# Notes on a Minibinder for Ribose 5-Phosphate Isomerase B

The target is bacterial ribose 5-phosphate isomerase B, an enzyme that interconverts ribose 5-phosphate and ribulose 5-phosphate. The binder is a 67-residue minibinder.

Target sequence: MHKVVALGADHRGYPLKEFLKENLTKLGYRVIDVGTNKPESCDYPDFARAVARKVAGGEAEFGIVIDSAGIGSAIAANKVKGIRAGVCWDITTAEQIRLHNNANVMCLGADVIAPARALEMAKKFLSTRYEPNERYDRRLKKIEDIENLR

Starting binder sequence: SEPEEMLKSIAKKYGLEEEEFFAKVRIALGPIIYGLKVKKDKAKGDEEKVKIYSDAIKALMPIYAVT

The two are predicted to dock like this:
């Protein structure tokens, strides 16, 4: 059973998005590519939101958003209810946001992450399960409570 | 891979730190590849131009992939 992954990137992340799409598809993932794929506007919040909506709506189980550093995409994605987005820069952080934070969106910086490392990070992120325990569950509930204050 | 060994050879010949050099190449290639994609999209309907831009992207993506 292969997972469904939404991919999005601004113009700075476009080549990495295409590289990940090709390689994840070869590994048997279903990829929903939300863009960018057009020469028009390339504002990172548009693609972060599009990925986040695919994940929050259940059309994709996970999302990966790429911009220059990954930071703005995480800020934008986290505004969507039900999304836990984290910026990752190595295999350890890609694993940890699944194990401990139950993140459903990973954000990457195309300027700072080599494509081969990004692929290994994506594989780790997509194959790692949340590790439930009382401390993690408690902290995630507090994050959810913050989200519901709006 | 052939592109990776080429980049390593250039870094060695000119005394450049390999990781930093690869990062600079990656950062430079990103906009070039995206610009070619934009030109390809704008050339829709002109099969000769679409092929030129598509072939250029296909030539550059393997180099990008090893950075």
């Amino acid at each position: 059973m292969h997972k469904v992954v939404a991919l999005g990137a601004d113009h700075r992340g476009y080549p990495l998005k295409e590289f990940l799409k090709e390689n994840l598809t070869k590994l048997g993932y279903r990829v929903i590519d939300v863009g960018t794929n057009k020469p028009e506007s390339c504002d990172y919040p548009d693609f972060a939101r599009a990925v986040a909506r695919k994940v929050a709506g259940g059309e994709a189980e996970f999302g990966i958003v790429i911009d220059s550093a990954g930071i703005g995409s995480a800020i934008a994605a986290n505004k969507v209810k039900g999304i836990r987005a984290g910026v990752c820069w190595d295999i350890t952080t890609a694993e940890q946001i699944r194990l401990h934070n139950n993140a459903n969106v990973m954000c990457l910086g195309a300027d700072v992450i080599a494509p081969a490392r990004a692929l290994e990070m994506a594989k780790k992120f997509l194959s790692t399960r949340y590790e439930p325990n009382e401390r993690y569950d408690r902290r995630l509930k507090k994050i959810e409570d913050i989200e519901n204050l709006r | 891979s052939e592109p990776e060994e080429m980049l390593k050879s250039i870094a060695k010949k000119y005394g450049l730190e390999e990781e930093e050099f690869f990062a600079k190449v990656r950062i430079a290639l990103g906009p070039i590849i995206y610009g070619l994609k934009v030109k390809k999209d704008k050339a829709k309907g002109d099969e000769e131009k679409v092929k030129i831009y598509s072939d250029a992207i296909k030539a550059l993506m393997p180099i990008y992939a090893v950075t």

Everything reported here about structure and binding comes from computation, not from the bench; whether any of these designs really binds is unknown.

## The site and the starting interface

The site on the target combines a helical stretch, H11 to F19, with two loops, one around T36 to C42 and the other from A110 to A114, which leads into P115 and A116. Much of this surface is greasy or aromatic (Y14, P15, L16, F19, I113, P115), but the loops also expose backbone groups that can hydrogen-bond.

The binder meets it with two helices. On helix 2, R26 hydrogen-bonds to the backbone of the target's D111 and lies against I113 and A114, while I27 touches D111. Further along, I33 meets P15, Y34 reaches H11, Y14 and C42, K37 contacts Y14 and N37, and V38 and D41 sit against P39. On helix 3, M61 covers P15 and F19, Y64 covers P15, L16 and P115, and A65 touches F19.

Each mutant below is made from the running best, which at first is the starting design. Try to guess each outcome before reading on.

## Helix 2 at position 34, facing H11, Y14 and the K38 loop

The first mutant is Y34W. The tyrosine lies against the target's H11, Y14 and C42, and its side chain hydrogen-bonds to the backbone of K38. Here is the call for Y34W: predicted binding is far down, and the running best stays as it is. The model cannot place the tryptophan reliably, so there are no new contacts to read. One possible reason is size, since tryptophan is bulkier than the tyrosine it replaces.

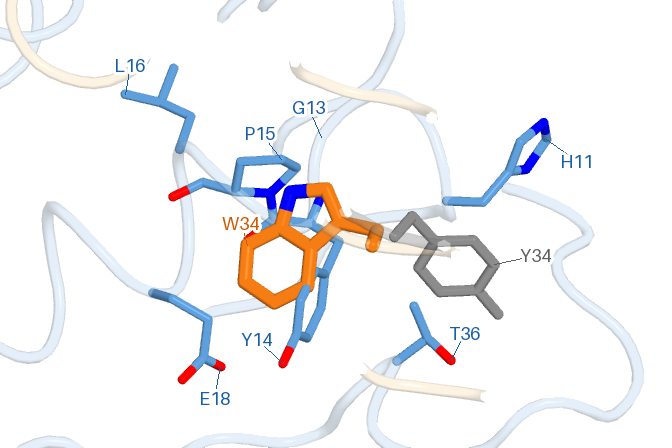
Y34W laid onto the earlier design's pose, near the target's H11, Y14, P15 and T36, with the old side chain gray, the new one orange and the target's residues blue. Here and below, any dashes link polar atoms that lie close in one sampled model; the text follows the consensus of the predictions, so the two can differ.

The next mutant carries Y34H + K37Q. Besides the Y34 contacts just described, it alters K37, which touches the target's Y14 and N37 and hydrogen-bonds to the backbone of N37. Here's the takeaway for Y34H + K37Q: binding is predicted to deteriorate, so neither substitution is kept. H34 still reaches H11 and Y14 but loses C42 and the K38 hydrogen bond. Q37 gains a hydrogen bond to Y14 and gives up N37. The loss plausibly reflects weaker contact with the loop, though the pair cannot be split into separate effects.

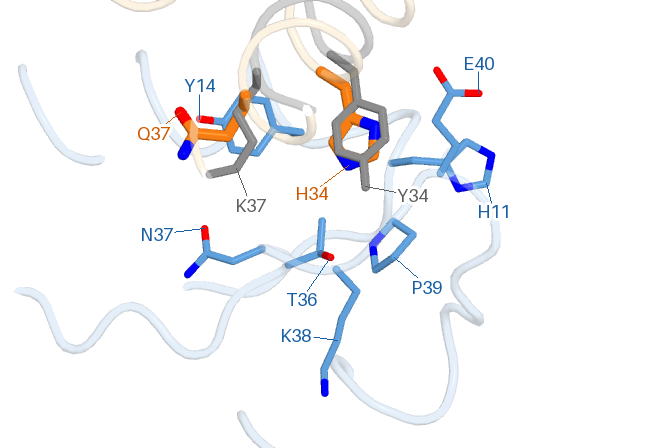
Y34H + K37Q beside the target's H11, Y14, N37 and K38.

Y34F + V38F comes next. The first substitution removes only the tyrosine's hydroxyl; the second enlarges V38, a small side chain resting on the target's P39. The predicted binding call for Y34F + V38F against the target is a large loss, and the running best is unchanged. Neither phenylalanine gets a trustworthy position. F34 cannot make the tyrosine's side-chain hydrogen bond to K38, which may contribute, but the bulkier F38 could matter just as much.

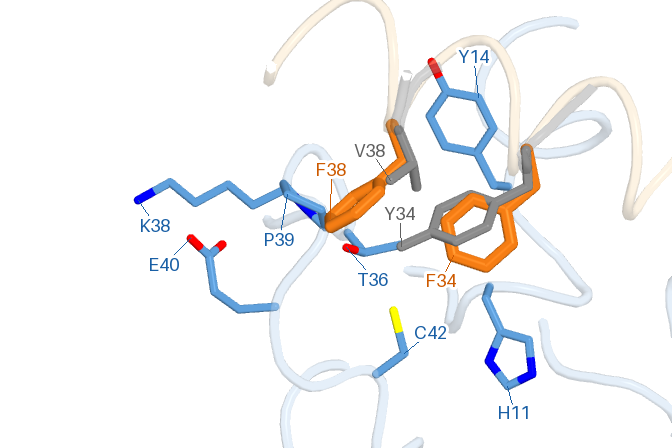
Y34F + V38F laid onto the earlier design's pose, near the target's H11, Y14, K38 and P39.

In Y34K + M61L, the tyrosine gives way to a flexible, charged chain, while on helix 3 M61, which covers the target's P15 and F19, becomes leucine. Here is the call for Y34K + M61L: predicted binding is far down, and the mutant is dropped. The model settles on no dependable pose for either residue. Losing an aromatic ring beside H11 and Y14 is a likely cost, but M61L changes at the same time and its share is unknown.

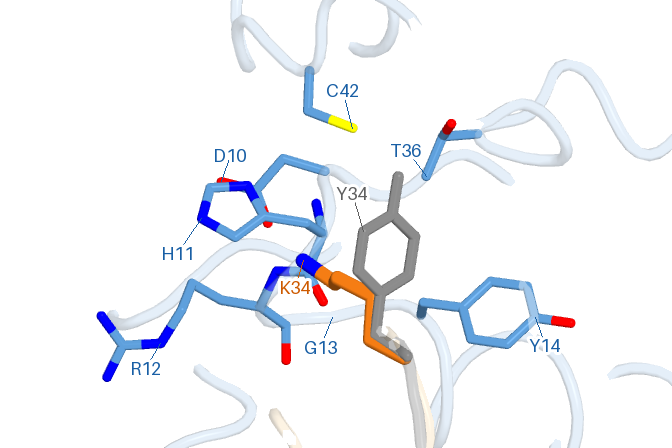
The Y34K substitution laid onto the earlier design's pose, near the target's H11, Y14, T36 and C42.

## Helix 3 at position 64, facing P15, L16 and P115

Y64N works on the other helix. Y64 spreads over the target's P15, L16 and P115, a largely nonpolar patch. Here's the takeaway for Y64N: binding is predicted to deteriorate sharply, and Y64 stays. The modelled complex is too uncertain to assign contacts to N64. Asparagine is short and polar, so it probably cannot replace the ring's nonpolar cover.

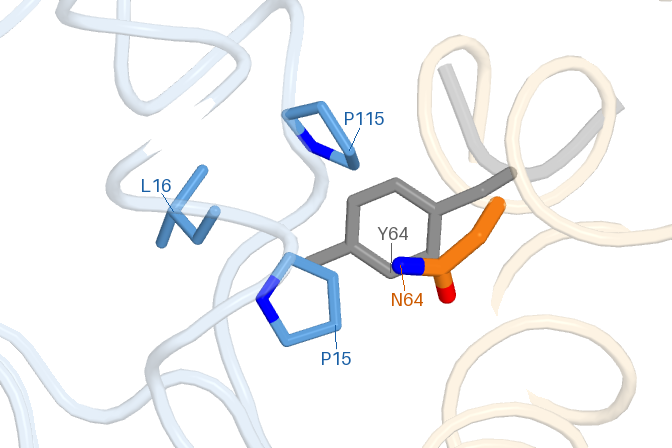
Y64N beside the target's P15, L16 and P115.

## The middle of helix 2, facing R12 and D111

G30Q fills a position that has no side chain at all. The glycine makes only marginal contact with the target's P15. The predicted binding call for G30Q against the target is a large gain, and this mutant becomes the running best. Q30 hydrogen-bonds to the backbone of R12 and to D111, and it also touches P15 and A110. The likely reason is simple: a long polar side chain supplies hydrogen bonds that glycine, lacking a side chain, cannot.

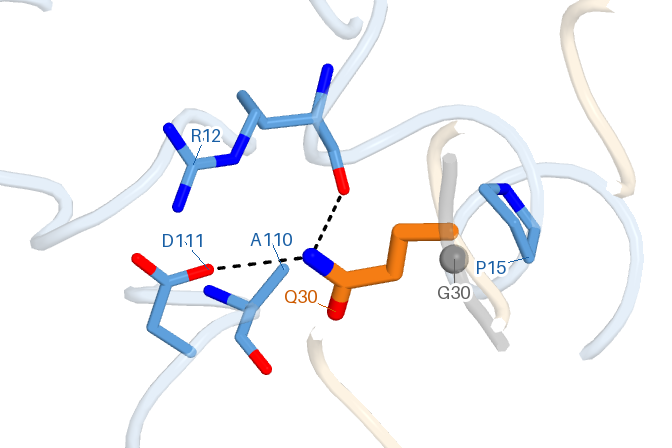
G30Q among the target's R12, P15, A110 and D111.

## Back to position 34, with Q30 in place

Y34W is now tried again, this time alongside Q30. The tyrosine's contacts are as before: H11, Y14, C42 and the backbone of K38. Here is the call for Y34W in this background: predicted binding is again far down, and Y34 remains in the running best. Once more the tryptophan has no reliable placement. Its bulk may again be the difficulty, and Q30 does not relieve it.

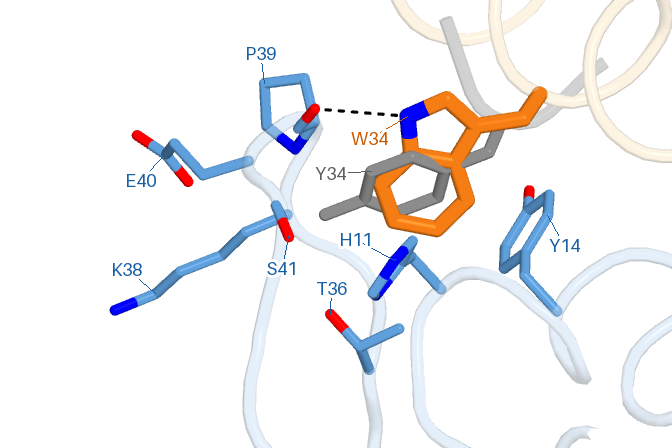
Y34W in the Q30 background, near the target's H11, Y14, K38 and P39.

## The edge of helix 2 and the F19 end of helix 3

E20D shortens an acidic side chain on helix 2 that has no steady contact with the target. Here's the takeaway for E20D: binding is predicted to hold steady, and the running best keeps E20. D20 finds no steady contact either. The charge is the same and the target is out of reach, so a flat result makes sense.

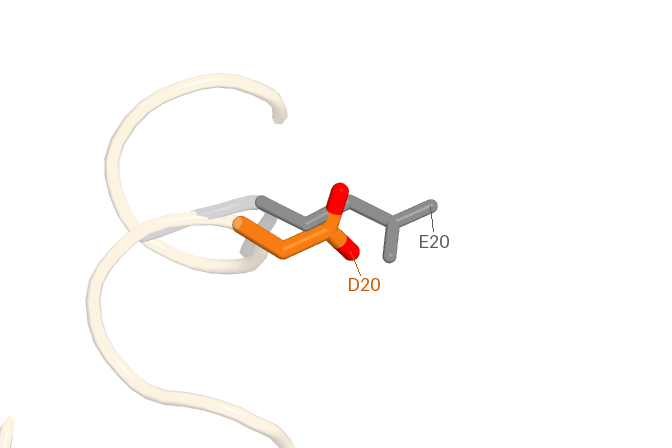
E20D on helix 2, with no target residue close enough to be drawn.

A65L enlarges a small residue on helix 3 that touches the target's F19. The predicted binding call for A65L against the target is no change, so A65 stays. L65 still meets F19, but M61 loses its own contact there; elsewhere, Q30 gains contact with R12. Perhaps the larger leucine merely takes over ground on F19 that M61 already covers.

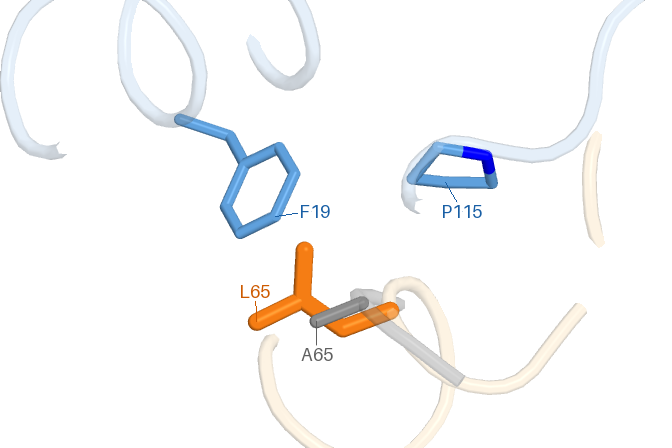
A65L beside the target's F19 and P115.

## Position 64 again

Y64Q tests a longer amide than asparagine. In the running best, Y64 contacts the target's P15, L16 and P115 and also hydrogen-bonds to the backbone of L16. Here is the call for Y64Q: predicted binding is far down, and the tyrosine is retained. No confident contacts can be listed for Q64. Glutamine can hydrogen-bond but has no aromatic ring, which suggests that polarity alone does not satisfy this patch.

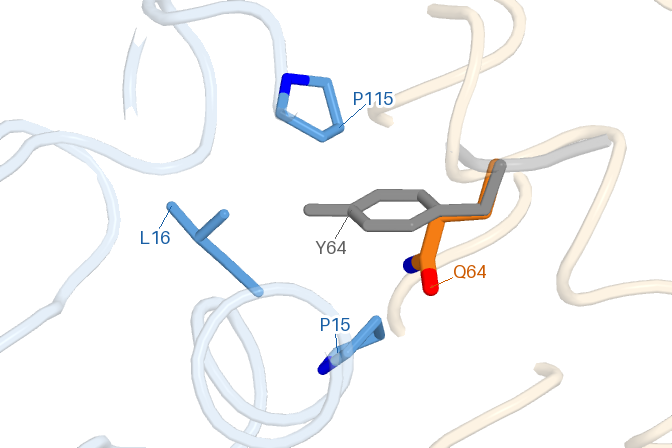
Y64Q laid onto the earlier design's pose, near the target's P15, L16 and P115.

## Position 34 without a ring

Y34I swaps the tyrosine for a branched, purely nonpolar side chain. At stake are the contacts with H11, Y14 and C42 and the hydrogen bond to the backbone of K38. Here's the takeaway for Y34I: binding is predicted to deteriorate, and the running best does not move. I34 keeps H11 and Y14 but not C42 or the K38 bond. Nearby, K37 loses N37 altogether and Q30 loses A110. Isoleucine is smaller and cannot hydrogen-bond through its side chain, which may explain the looser fit.

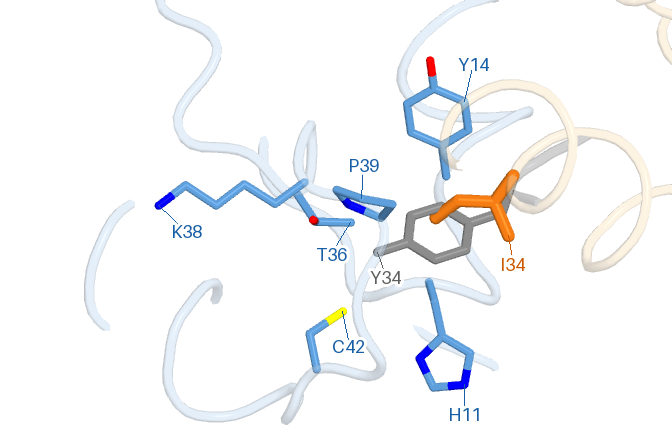
Y34I beside the target's H11, Y14, K38 and C42.

## Positions 26 and 30 together, along the D111 loop

R26A + Q30I strips the polar groups from two helix 2 positions. R26 hydrogen-bonds to the backbone of D111 and lies against I113 and A114; Q30 bonds to D111 and to the backbone of R12, and touches P15 and A110. The predicted binding call for R26A + Q30I against the target is a large loss, and both original residues stay. The model offers no firm pose for either replacement. Neither new side chain can hydrogen-bond, a probable cause, but the pair does not show which change costs more.

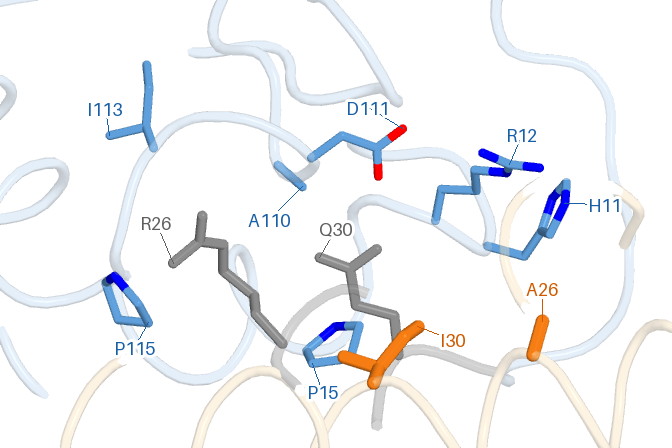
R26A + Q30I near the target's R12, P15, D111 and I113.

## Position 34 with a change on helix 3

Y34W + P62K joins a substitution at the target-facing position 34 to one on helix 3, where P62 has no steady target contact. Y34 still touches H11, Y14 and C42 and bonds to the backbone of K38. Here is the call for Y34W + P62K: predicted binding is up, a plain gain, and the pair becomes the running best. W34 now has a clear position, touching H11, Y14, T36, K38, P39 and C42. Its large aromatic surface fits that wider reach. K62 still makes no steady contact, so the contacts do not explain why tryptophan succeeds here after failing without P62K. P62K has not been tried alone, and the credit belongs to the pair.

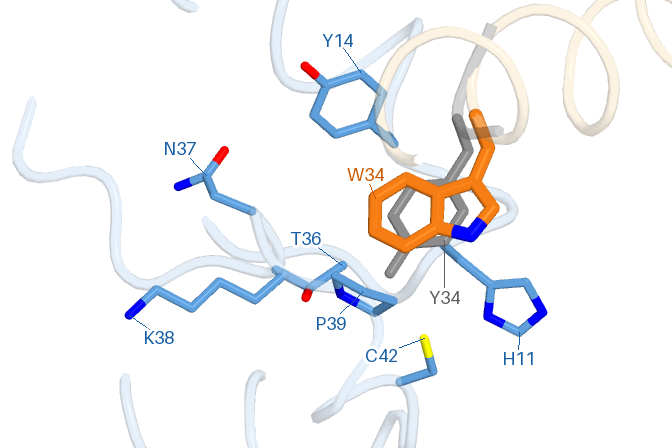
The Y34W substitution in the Y34W + P62K mutant, among the target's H11, Y14, T36, K38, P39 and C42.

## Single substitutions at positions 26, 30 and 27

R26F replaces a charged side chain with an aromatic one. R26 bonds to the backbone of D111 and touches I113 and A114. Here's the takeaway for R26F: binding is predicted to deteriorate sharply, and R26 stays. F26 actually touches more of the target: V112, I113, A114 and P115. But the hydrogen bond to D111 is gone, and Q30 loses its bond to the backbone of R12. Greasy contact apparently does not make up for the lost polar ones.

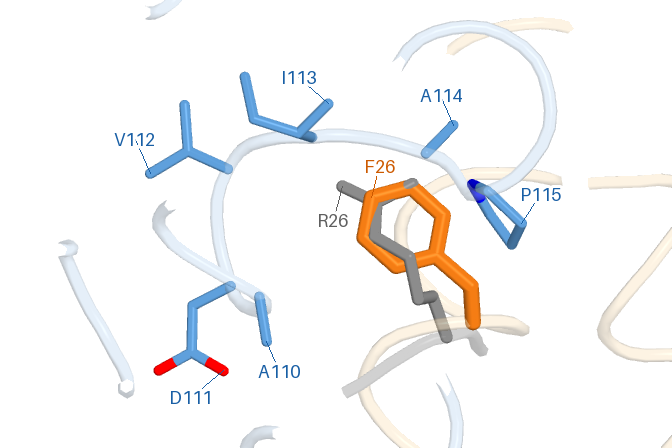
R26F beside the target's D111, V112, I113, A114 and P115.

Q30Y puts a bulky ring where Q30 bonds to D111 and the backbone of R12 and touches P15 and A110. The predicted binding call for Q30Y against the target is a large loss, and Q30 is kept. Y30 cannot be placed with confidence. Tyrosine can still hydrogen-bond, so the extra bulk is the likelier problem.

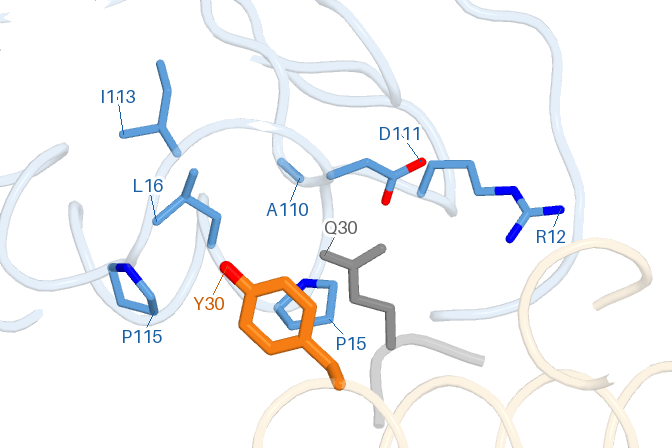
Q30Y near the target's R12, P15, A110 and D111.

I27H introduces a polar ring at a position that touches D111. Here is the call for I27H: predicted binding is flat, so the running best keeps I27. H27 still touches D111 and adds a hydrogen bond to its backbone. Meanwhile R26 loses its own bond there and its contact with I113, though it gains P115, and Q30 loses the R12 backbone bond. The new bond seems to be offset by those its neighbors lose.

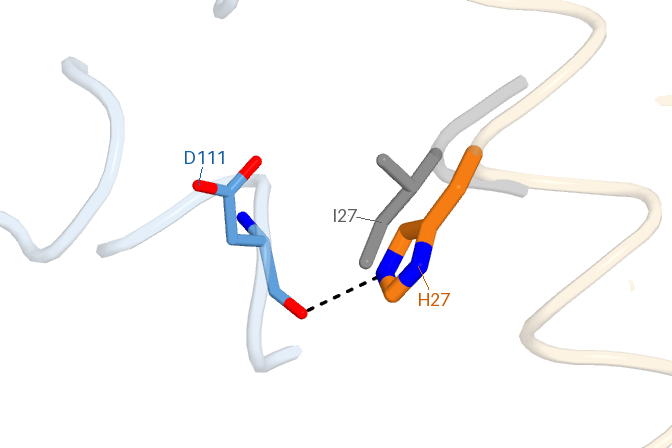
I27H beside the target's D111.

## Position 26 with its neighbors

R26M + T67I pairs an uncharged, flexible chain at 26 with a change at the binder's last residue, where T67 has only slight contact with A114 and P115. R26 again starts with its D111 backbone bond and its I113 and A114 contacts. Here's the takeaway for R26M + T67I: binding is predicted to deteriorate sharply, and neither substitution is adopted. Both new side chains lack a dependable pose. Methionine has length but not arginine's charge or hydrogen-bonding groups, a likely cost, though T67I may contribute.

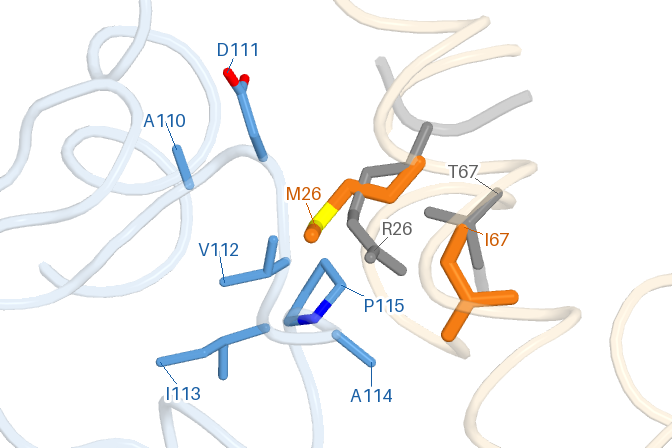
R26M + T67I near the target's D111, I113, A114 and P115.

R26S + Q30S shortens both polar positions at once while leaving each a hydroxyl. The contacts at stake are R26's with D111, I113 and A114, and Q30's with R12, P15, A110 and D111. The predicted binding call for R26S + Q30S against the target is a large loss, and the running best stands. S26 touches only P115, and S30 keeps only the bond to the backbone of R12. I33 loses Y14, while E19 gains a salt bridge with R117 and D41 regains P39. Serine is probably too short to replace either side chain, though the pair leaves their shares unresolved.

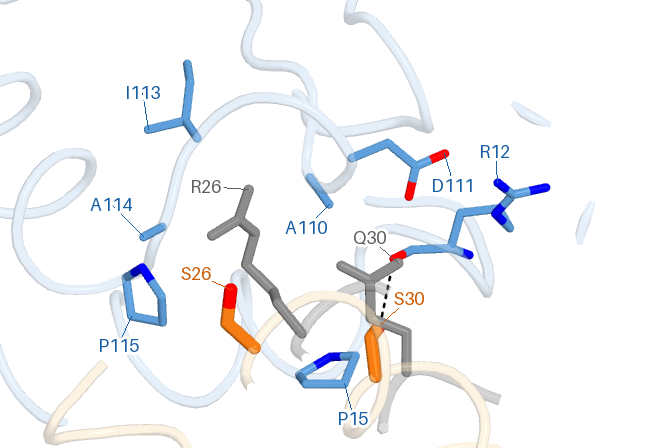
R26S + Q30S among the target's R12, D111, I113, A114 and P115.

## The best design

The best design overall is the starting sequence with G30Q, Y34W and P62K. It is predicted to bind far better than the start, with a confidently modelled interface.

Best binder sequence: SEPEEMLKSIAKKYGLEEEEFFAKVRIALQPIIWGLKVKKDKAKGDEEKVKIYSDAIKALMKIYAVT

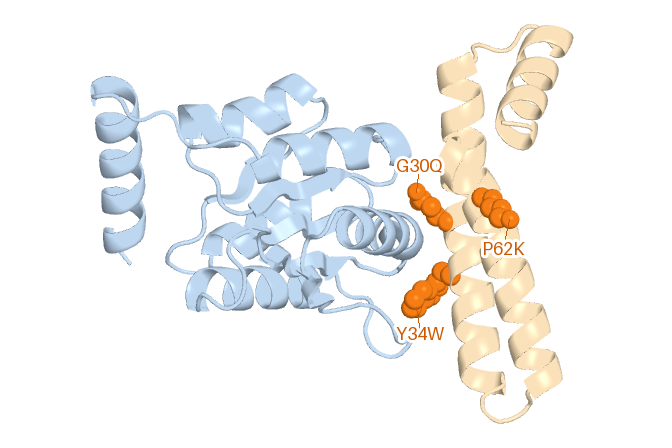
The whole final complex, with the target pale blue, the binder pale orange and the side chains that differ from the start shown as orange spheres.

## What this target wants from a binder

The predictions favor a polar anchor on helix 2 beside the D111 loop. Position 26 wants arginine: phenylalanine alone is predicted to cost a great deal, and alanine, methionine and serine do so in pairs. Position 30 wants a long, polar, uncharged side chain such as glutamine, which reaches both R12 and D111. Glycine leaves those bonds unmade, and tyrosine appears too bulky; isoleucine and serine were seen only in losing pairs with changes at 26.

Position 34 wants an aromatic residue that spans H11, Y14 and the loop from T36 to C42. Tyrosine serves well, and tryptophan is predicted to do better, but only alongside P62K; without it, tryptophan is a large predicted loss. Isoleucine falls short, histidine does too in its pair, and lysine and phenylalanine appear only in pairs that lose heavily.

On helix 3, position 64 wants tyrosine, whose ring covers P15, L16 and P115 while its side chain bonds to the backbone of L16. Both amides tried there are large predicted losses, so avoid trading that ring for a small polar group.

Other positions are more forgiving. Isoleucine or histidine at 27, alanine or leucine at 65, and glutamate or aspartate at 20 are predicted to perform about equally. K37, V38 and M61 also touch the target, but were changed only together with position 34, so their own preferences remain open. The broader lesson is to add a side chain where the interface has an unfilled polar opportunity, and to check what the neighbors lose before counting a new contact as a gain.